# Redesigning a nanobody against a MarR family regulator

The target is a MarR family transcriptional regulator from Actinomycetes.

Target sequence: MSLDVVLKSVREEPSAEDGYRVLVDRLWPRGVSKERAALDEWCQEIAPSGELRRGFHHGEISWEEFQARYRAELAQPERAEAVAHLRGLAERGRLTLLYGTRNGNQRSNAPVLREVLLRR

Starting nanobody, numbered sequentially: QVQLVESGGGMVQPGGSLRLSCAASGFTFRNYRMSWVRRAPGKGPEWVSDIYGRSGLIYYADSVKGRFTISRDNAKNTLYLQMNSLKPEDTALYYCVKRGIYRSSEDDSWGQGTQVTVSS

Predicted structure:
């Protein structure tokens, strides 16, 4: 059984084909209203820690380091319920991980999270 | 102000049917996941069913699957629960719940409930 997990910018037009729409950023995206975002869920607890996010944003942590540390955070007991929650949603249908950052489909938490969810 | 008004409860014999309605106002109905939750005498709340806003995804508790049908009419801002093949264990106060986007449930809104009683 393969899970259907996709990435999409929260700034793109919502579609019924998006399935379950979850924002996975810790901070609310600038310039986006709740009505326009049309989220099913804002899962802040799955996002990288504030320290990790700031370190990466400020260029203090490389992309490779960010990936490794975020995977480690997702493996902690504190995150286990949130990870299982998202996997459960993905087992029921398409799960769309929404990101608010530019290039968030490449160098952000969203693609790392997708890899973790797909790994059983 | 969010307002949720349930109706359609009553007394019915085992095997009977009832249709619950929930009139919603004060928010953009089509954007939000709505739930039915029930509370049997002396027990805590039990989730019954979800219907999602834009995605339209529907989920049921195992105890009601195949007997209950959740639906919504976004043009009328109304949530429904069709309950067939009712059993004494379905006796409860049924609440309409607007789910927010937070997993902590801090922005959920509840109606006052409508009583369903199933007895011989």
């Amino acid at each position: 059984m393969s899970l259907d997990v996709v990435l999409k910018s929260v700034r793109e037009e919502p579609s019924a084909e998006d399935g379950y729409r979850v924002l996975v950023d810790r901070l609310w995206p600038r310039g986006v209203s709740k009505e326009r975002a049309a989220l099913d869920e804002w899962c802040q607890e799955i996002a990288p820690s504030g320290e990790l996010r700031r370190g990466f944003h400020h260029g203090e942590i490389s992309w490779e380091e960010f990936q490794a540390r975020y995977r480690a955070e997702l493996a902690q007991p504190e995150r286990a319920e949130a990870v299982a929650h998202l996997r459960g949603l993905a087992e029921r249908g398409r799960l769309t991980l929404l990101y608010g950052t530019r290039n968030g489909n490449q160098r952000s938490n969203a693609p790392v999270l997708r890899e973790v969810l797909l790994r059983r | 102000q969010v307002q949720l008004v349930e109706s359609g409860g009553g007394m019915v014999q085992p095997g009977g049917s009832l249709r619950l309605s929930c009139a919603a106002s004060g928010f953009t109905f089509r954007n939000y996941r709505m739930s039915w939750v029930r509370r049997a005498p002396g027990k805590g709340p039990e989730w019954v069913s979800d219907i999602y806003g834009r995605s339209g995804l529907i989920y049921y508790a195992d105890s009601v699957k195949g007997r209950f049908t959740i639906s919504r009419d976004n043009a009328k801002n109304t949530l429904y629960l069709q309950m067939n093949s009712l059993k004494p264990e379905d006796t409860a106060l049924y609440y309409c719940v607007k789910r927010g986007i937070y997993r902590s449930s801090e922005d959920d809104s509840w109606g006052q409930g409508t009583q369903v009683t199933v007895s011989s």

All structures and effects on binding here are computed, judged from predicted interfaces rather than measured.

## Round 1: S55N+Y102Q

The nanobody's Ser55, in the CDR2 loop, rests against target Gly19, and its Tyr102, in CDR3, against target Trp42. The variant brings a predicted loss of affinity, so the starting design remains the baseline.

It cannot be placed reliably on the target, leaving its contacts unknown. Losing an aromatic ring beside Trp42 may matter, but either mutation could be responsible.

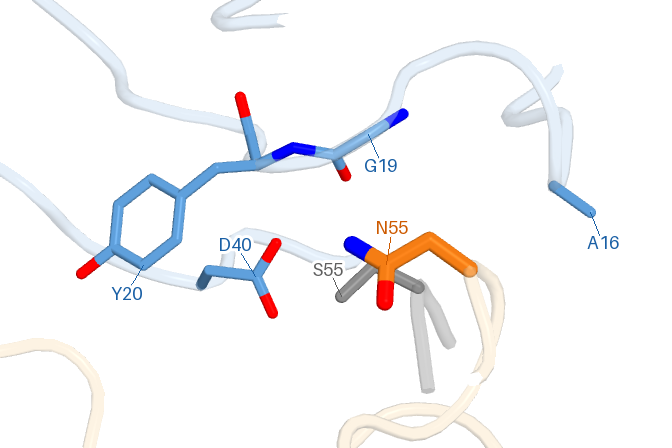
S55N near target Ala16, Gly19, Tyr20 and Asp40, with the old side chain gray, the new one orange and target residues blue. Here and below, any dashes link polar atoms that lie close in one sampled model; the text follows the consensus of the predictions, so the two can differ.

## Round 2: S55Y+L57G+I101T

Binder Ser55 touches target Gly19, which binder Leu57 only grazes. In CDR3, Ile101 nestles among target Trp28, Leu39, Glu41 and Trp42, hydrogen-bonding backbone to backbone with Trp42. The combination is predicted to harm binding and is dropped.

No dependable binding mode emerges. Smaller, more polar threonine may fill the isoleucine site poorly, and glycine may loosen CDR2.

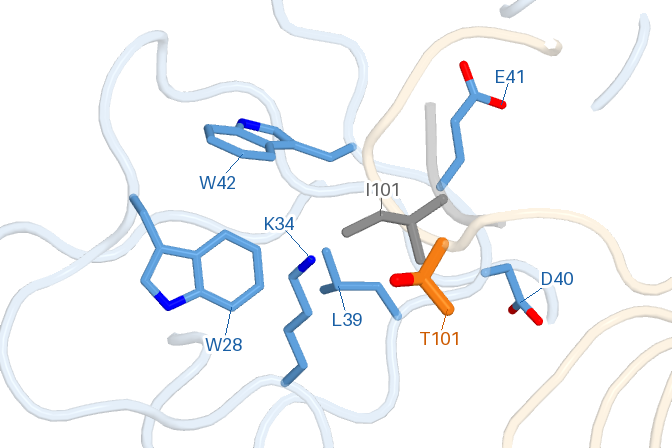
I101T, overlaid on the earlier pose, among target Trp28, Leu39, Glu41 and Trp42.

## Round 3: L57V+G100Y+R103K

Binder Leu57 and Gly100 brush target Gly19 and Asp40, respectively. In CDR3, Arg103 forms salt bridges with target Glu45 and Glu81 and touches Glu41 and His85. Relative to the baseline, the modelled interaction is weaker, and nothing is kept.

The variant's placement is uncertain. Lysine preserves the charge but may not span the glutamates as arginine's broad tip does, while tyrosine could crowd the loop.

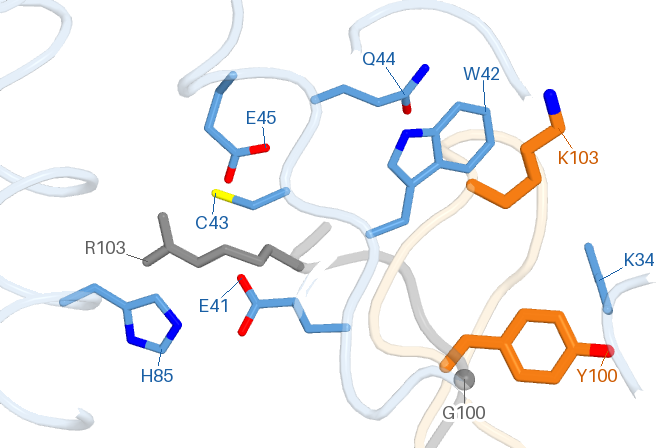
R103K+G100Y, overlaid on the earlier pose, near target Glu41, Trp42, Glu45 and His85.

## Round 4: L57W

Binder Leu57, only just reaching target Gly19, now changes alone. There is reason to expect stronger binding, and L57W enters the baseline.

Trp57 lies against target Tyr20, Leu89, Arg92 and Gly93. Its large, flat ring system probably covers surface that leucine cannot reach.

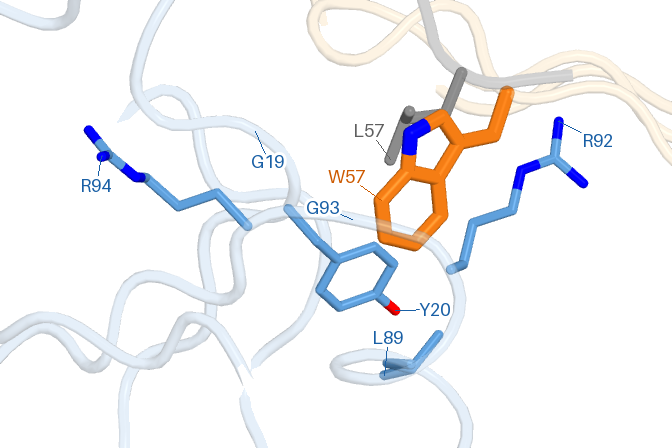
L57W beside target Gly19, Tyr20, Leu89, Arg92 and Gly93.

## Round 5: R54D+R103Q

In CDR2, Arg54 contacts target Pro14 and Ala38, while binder Arg103 pairs with target Glu45 and Glu81. The result is a large loss of predicted affinity, and the baseline stands.

No convincing complex is found. Both mutations remove positive charge and one adds an acid, which probably suits this acidic surface poorly.

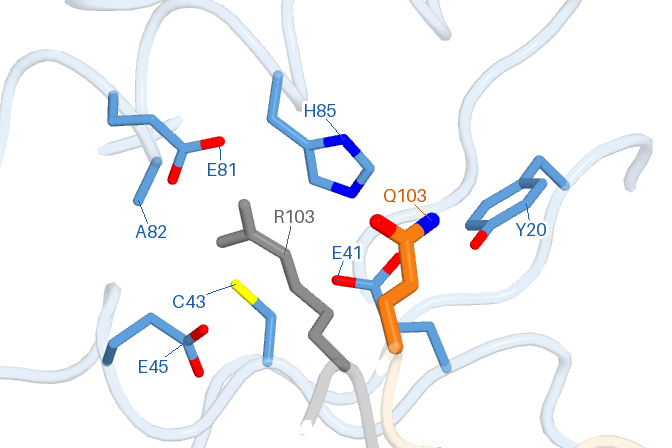
R103Q, overlaid on the earlier pose, near target Glu41, Glu45, Glu81 and His85.

## Round 6: T28K+N31D+Y32L

In CDR1, Thr28 hydrogen-bonds to target Glu35, Asn31 touches target Ala38, and Tyr32 skims Glu35. These mutations are predicted to be very harmful to binding and are discarded.

Lys28 still touches Glu35 but lacks the hydrogen bond, and Asp31 and Leu32 make no lasting contact. The loop seems to lose its grip. Notice that placing lysine beside glutamate does not guarantee a salt bridge.

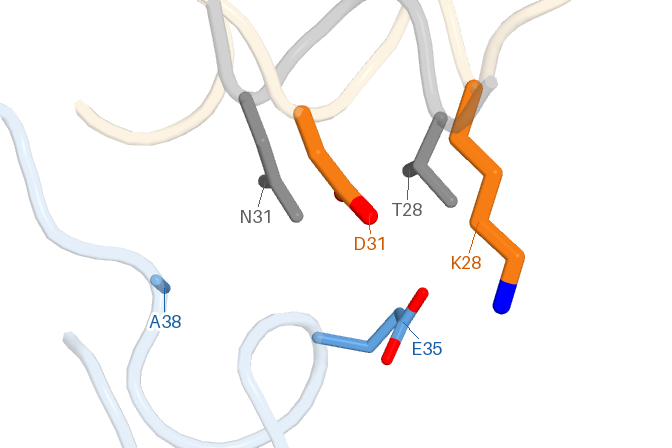
N31D+T28K with target Glu35 and Ala38.

## Round 7: G53R+Y59Q

In CDR2, Gly53 lightly touches target Asp40, and Tyr59 leans on target Arg92. Compared with the baseline, the computed interaction is much weaker, so neither mutation stays.

Arg53 gains a salt bridge to target Asp40 and a hydrogen bond to the backbone of Ala38, but also presses against target Arg21. Gln59 still meets Arg92. Repulsion between Arg53 and Arg21, or loss of the tyrosine ring, may outweigh the new bonds.

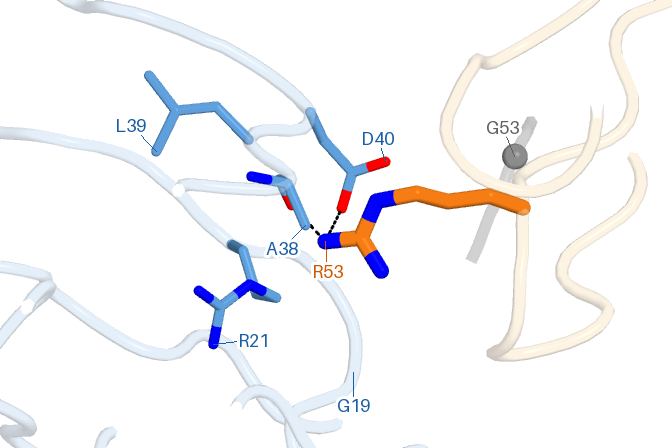
G53R near target Arg21, Ala38 and Asp40.

## Round 8: N31Y+Y32R+Y102F

Binder Asn31 contacts target Ala38, binder Tyr32 grazes target Glu35, and binder Tyr102 sits against target Trp42. Binding is expected to strengthen, and all three mutations join the baseline.

Tyr31 rests on Glu35, Arg32 hydrogen-bonds to the backbone of target Leu39, and Phe102 keeps the Trp42 contact. Elsewhere, binder Arg33 reaches target Tyr20, and target Arg92 gains contact with binder Trp47 and a salt bridge with binder Asp50. Meanwhile, binder Trp57 leaves Tyr20, and binder Ile101 leaves target Trp28 and Leu39. The gain may reflect a resettling of the whole nanobody, with no single mutation earning the credit.

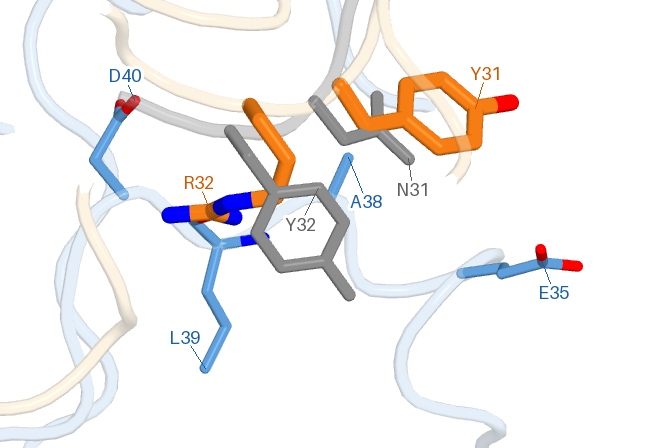
N31Y+Y32R beside target Glu35, Ala38, Leu39 and Asp40.

## Round 9: R32Y+W57A

Binder Arg32 bonds to the backbone of target Leu39. Binder Trp57 now hydrogen-bonds to the target backbone at Ala16 and covers Gly19, Gly93 and Arg94. Predicted affinity falls steeply, and the pair is rejected.

The variant has no trustworthy pose. Alanine can supply neither tryptophan's surface nor its side-chain hydrogen bond, although the reversion at position 32 may also contribute.

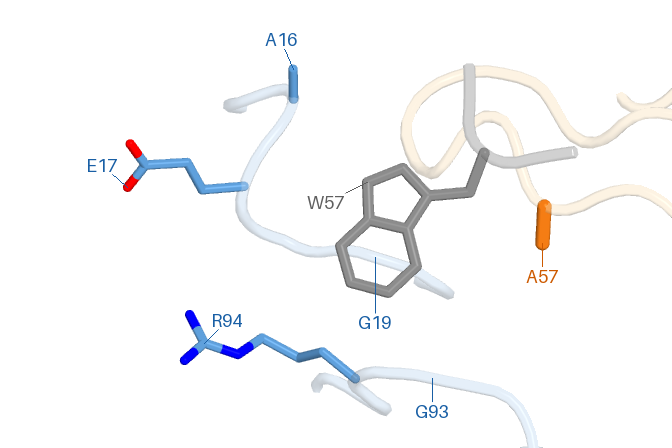
W57A with target Ala16, Gly19, Gly93 and Arg94.

## Round 10: Y52E

In CDR2, Tyr52 lies over target Gly19 and Tyr20 and hydrogen-bonds to Arg92. The mutation is predicted to damage binding severely, so tyrosine stays.

The new contacts cannot be read with confidence. Glutamate could in principle pair with Arg92, but it probably sacrifices ring packing while bringing negative charge near target Asp40.

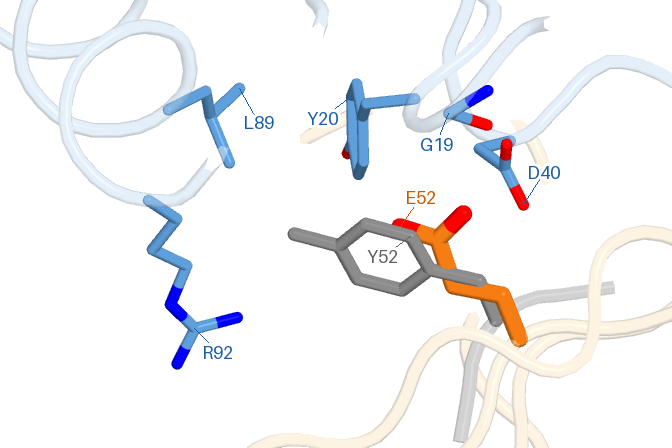
Y52E, overlaid on the earlier pose, near target Gly19, Tyr20, Asp40 and Arg92.

## Round 11: Y52F+Y59W+I101D

Binder Tyr52 and Tyr59 both engage target Arg92, while binder Ile101 contacts target Glu41 and Trp42. Against the baseline, the modelled interaction is far weaker, and the set is dropped.

The docking is too uncertain to show why. Plausibly, phenylalanine forfeits the hydrogen bond to Arg92, tryptophan adds awkward bulk, or aspartate is repelled by Glu41.

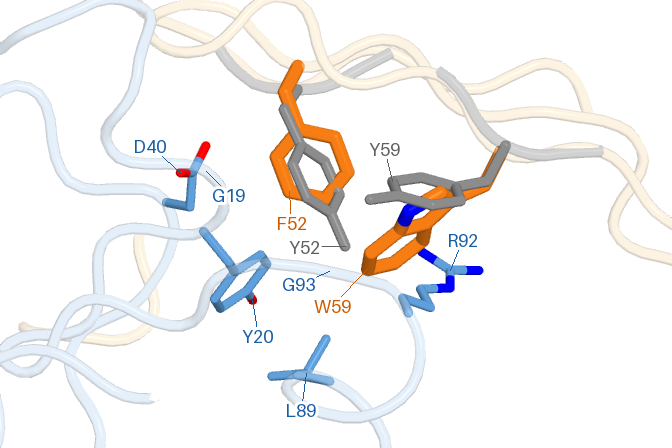
Y52F+Y59W, overlaid on the earlier pose, near target Gly19, Tyr20, Leu89 and Arg92.

## Round 12: R103T

Binder Arg103 bridges target Glu45 and Glu81 and lies alongside His85. There is reason to expect much weaker binding with threonine, so arginine is retained.

No reliable arrangement is predicted. This single mutation isolates the importance of position 103: a short, neutral side chain presumably cannot anchor CDR3 to the glutamates.

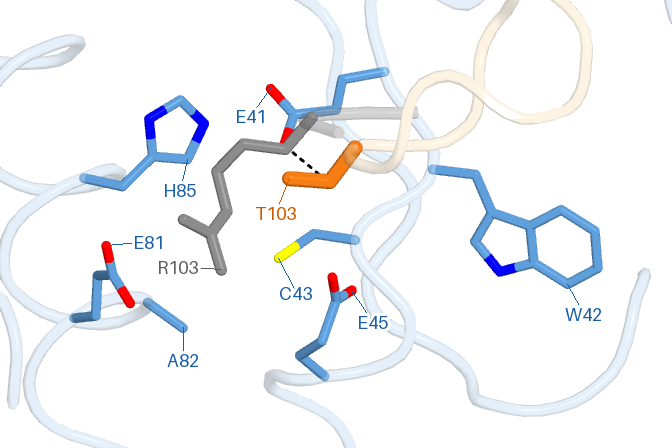
R103T near target Glu45, Glu81 and His85.

## Round 13: W57L

Binder Trp57, which spans target Ala16, Gly19, Gly93 and Arg94, reverts to leucine. The variant shows a large predicted affinity loss and is set aside.

Leu57 has no persistent contact. Binder Trp47 and Asp50 also release target Arg92, and binder Arg33 leaves target Tyr20, despite some added CDR3 contact. Tryptophan may therefore help position the rest of the interface.

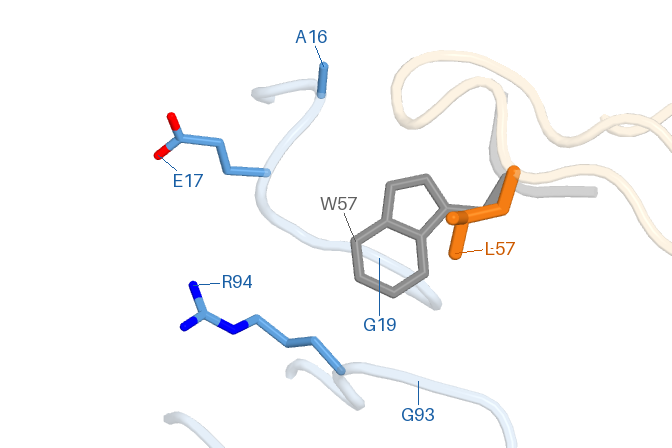
W57L with target Ala16, Gly19, Gly93 and Arg94.

## Round 14: R32Y+S105G

Binder Arg32 holds the backbone of target Leu39, whereas Ser105 in CDR3 has no regular partner. The pair is predicted to be detrimental to binding, and the baseline is unchanged.

Tyr32 merely brushes target Glu35, and the wider contact shifts of round 8 reverse, including the salt bridge from binder Asp50 to target Arg92. This suggests that Arg32 supports that arrangement, though extra flexibility from Gly105 cannot be excluded.

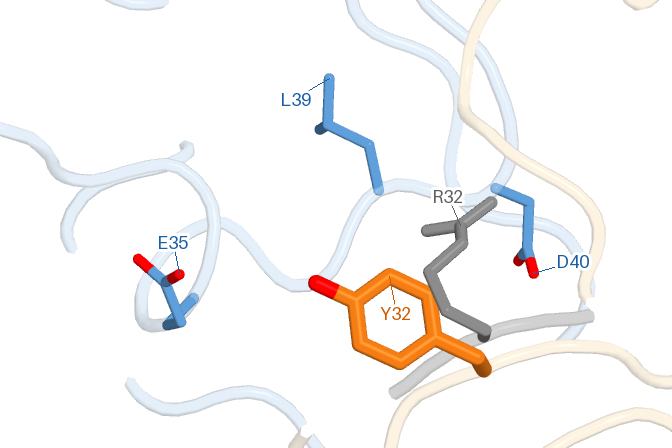
R32Y beside target Glu35, Leu39 and Asp40.

## Round 15: R33T+Y52W+F102Y

Arg33 in CDR1 touches target Tyr20, binder Tyr52 hydrogen-bonds to target Arg92, and binder Phe102 meets target Trp42. Relative to the baseline, the predicted interaction is much weaker, and none is adopted.

Thr33 hydrogen-bonds to target Asp40, and Tyr102 stays on Trp42. Trp52 covers target Gly19, Tyr20, Leu89 and Arg92 but lacks tyrosine's hydrogen bond. Binder Gly53 loses its backbone bond to Asp40, and binder Trp47 parts from Arg92. The larger ring may displace its neighbors, though its effect is not isolated.

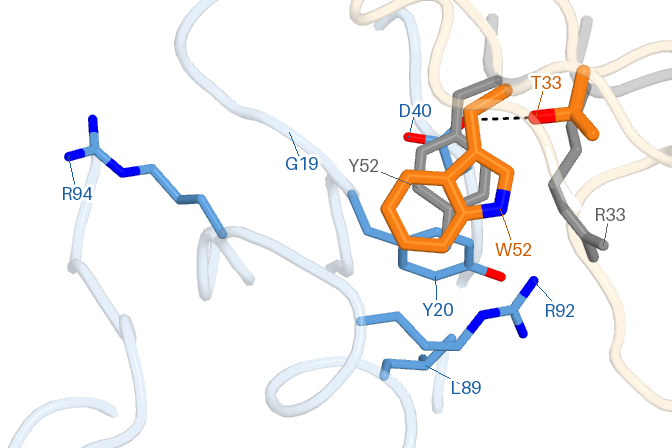
Y52W+R33T among target Gly19, Tyr20, Asp40, Leu89 and Arg92.

## Round 16: W57Q

Glutamine replaces binder Trp57, which bonds to the backbone of target Ala16 and covers Gly19, Gly93 and Arg94. Weaker binding is expected, so tryptophan remains.

Gln57 makes only glancing contact with Gly19 and Gly93, while binder Tyr59 gains a hydrogen bond to the backbone of target Arg92. Glutamine costs less than leucine, suggesting that tryptophan's value lies in shape and hydrogen bonding more than in hydrophobicity alone.

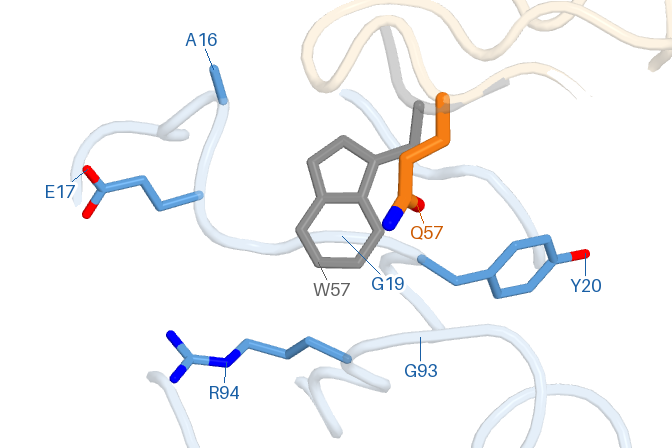
W57Q with target Ala16, Gly19, Gly93 and Arg94.

## Round 17: R30I+R33V

In CDR1, Arg30 has no stable target contact, and Arg33 rests against target Tyr20. The variant gives a predicted gain in affinity and becomes the baseline.

Ile30 likewise has no steady partner, while Val33 meets target Asp40. Binder Arg32 adds a hydrogen bond to the Asp40 backbone, and binder Ile101 loses contact with target Glu41. Compact valine may let CDR1 settle closer, but the contacts do not reveal what R30I contributes.

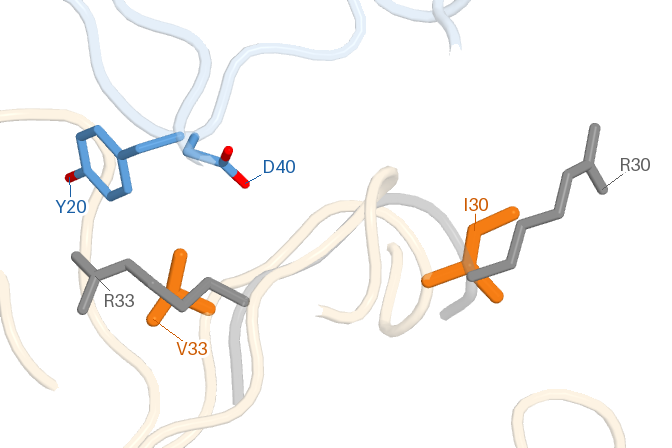
R33V+R30I with target Tyr20 and Asp40.

## The final design

The best design carries R30I+N31Y+Y32R+R33V+L57W+Y102F. Its interface is confidently modelled, and its predicted binding is far better than that of the starting nanobody.

Final sequence: QVQLVESGGGMVQPGGSLRLSCAASGFTFIYRVMSWVRRAPGKGPEWVSDIYGRSGWIYYADSVKGRFTISRDNAKNTLYLQMNSLKPEDTALYYCVKRGIFRSSEDDSWGQGTQVTVSS

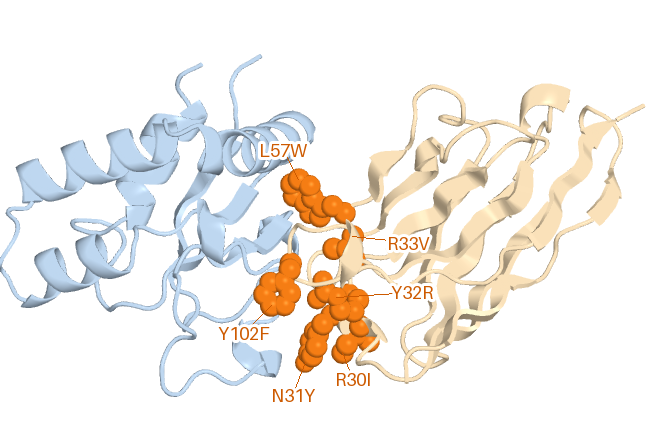
The final complex, with the target pale blue, the binder pale orange and side chains that differ from the start as orange spheres.

## What this target wants from a binder

The predictions most clearly favor three binder residues, each tested alone. Arg103 offers a long, positive side chain to target Glu45 and Glu81. Trp57 lays a broad ring over target Gly19, Gly93 and Arg94 and bonds to the Ala16 backbone. Tyr52 combines packing against target Gly19 and Tyr20 with a hydrogen bond to Arg92.

With less direct support, they favor Tyr31, Arg32 and a compact Val33 in CDR1, facing target Glu35 through Asp40, and hydrophobic Ile101 and Phe102 in CDR3, against target Trp42. The favored arrangement also surrounds target Arg92 with binder Trp47, Asp50 and Tyr59.

The predictions disfavor smaller side chains at binder positions 57 and 103 and an acid at 52. Combined mutations also caution against acids at 31, 54 and 101, and against arginine at 53, beside target Arg21. Although the site is rich in acids, positive charge appears useful only where it fits: the best design gives up arginines at 30 and 33 while keeping those at 32, 54 and 103.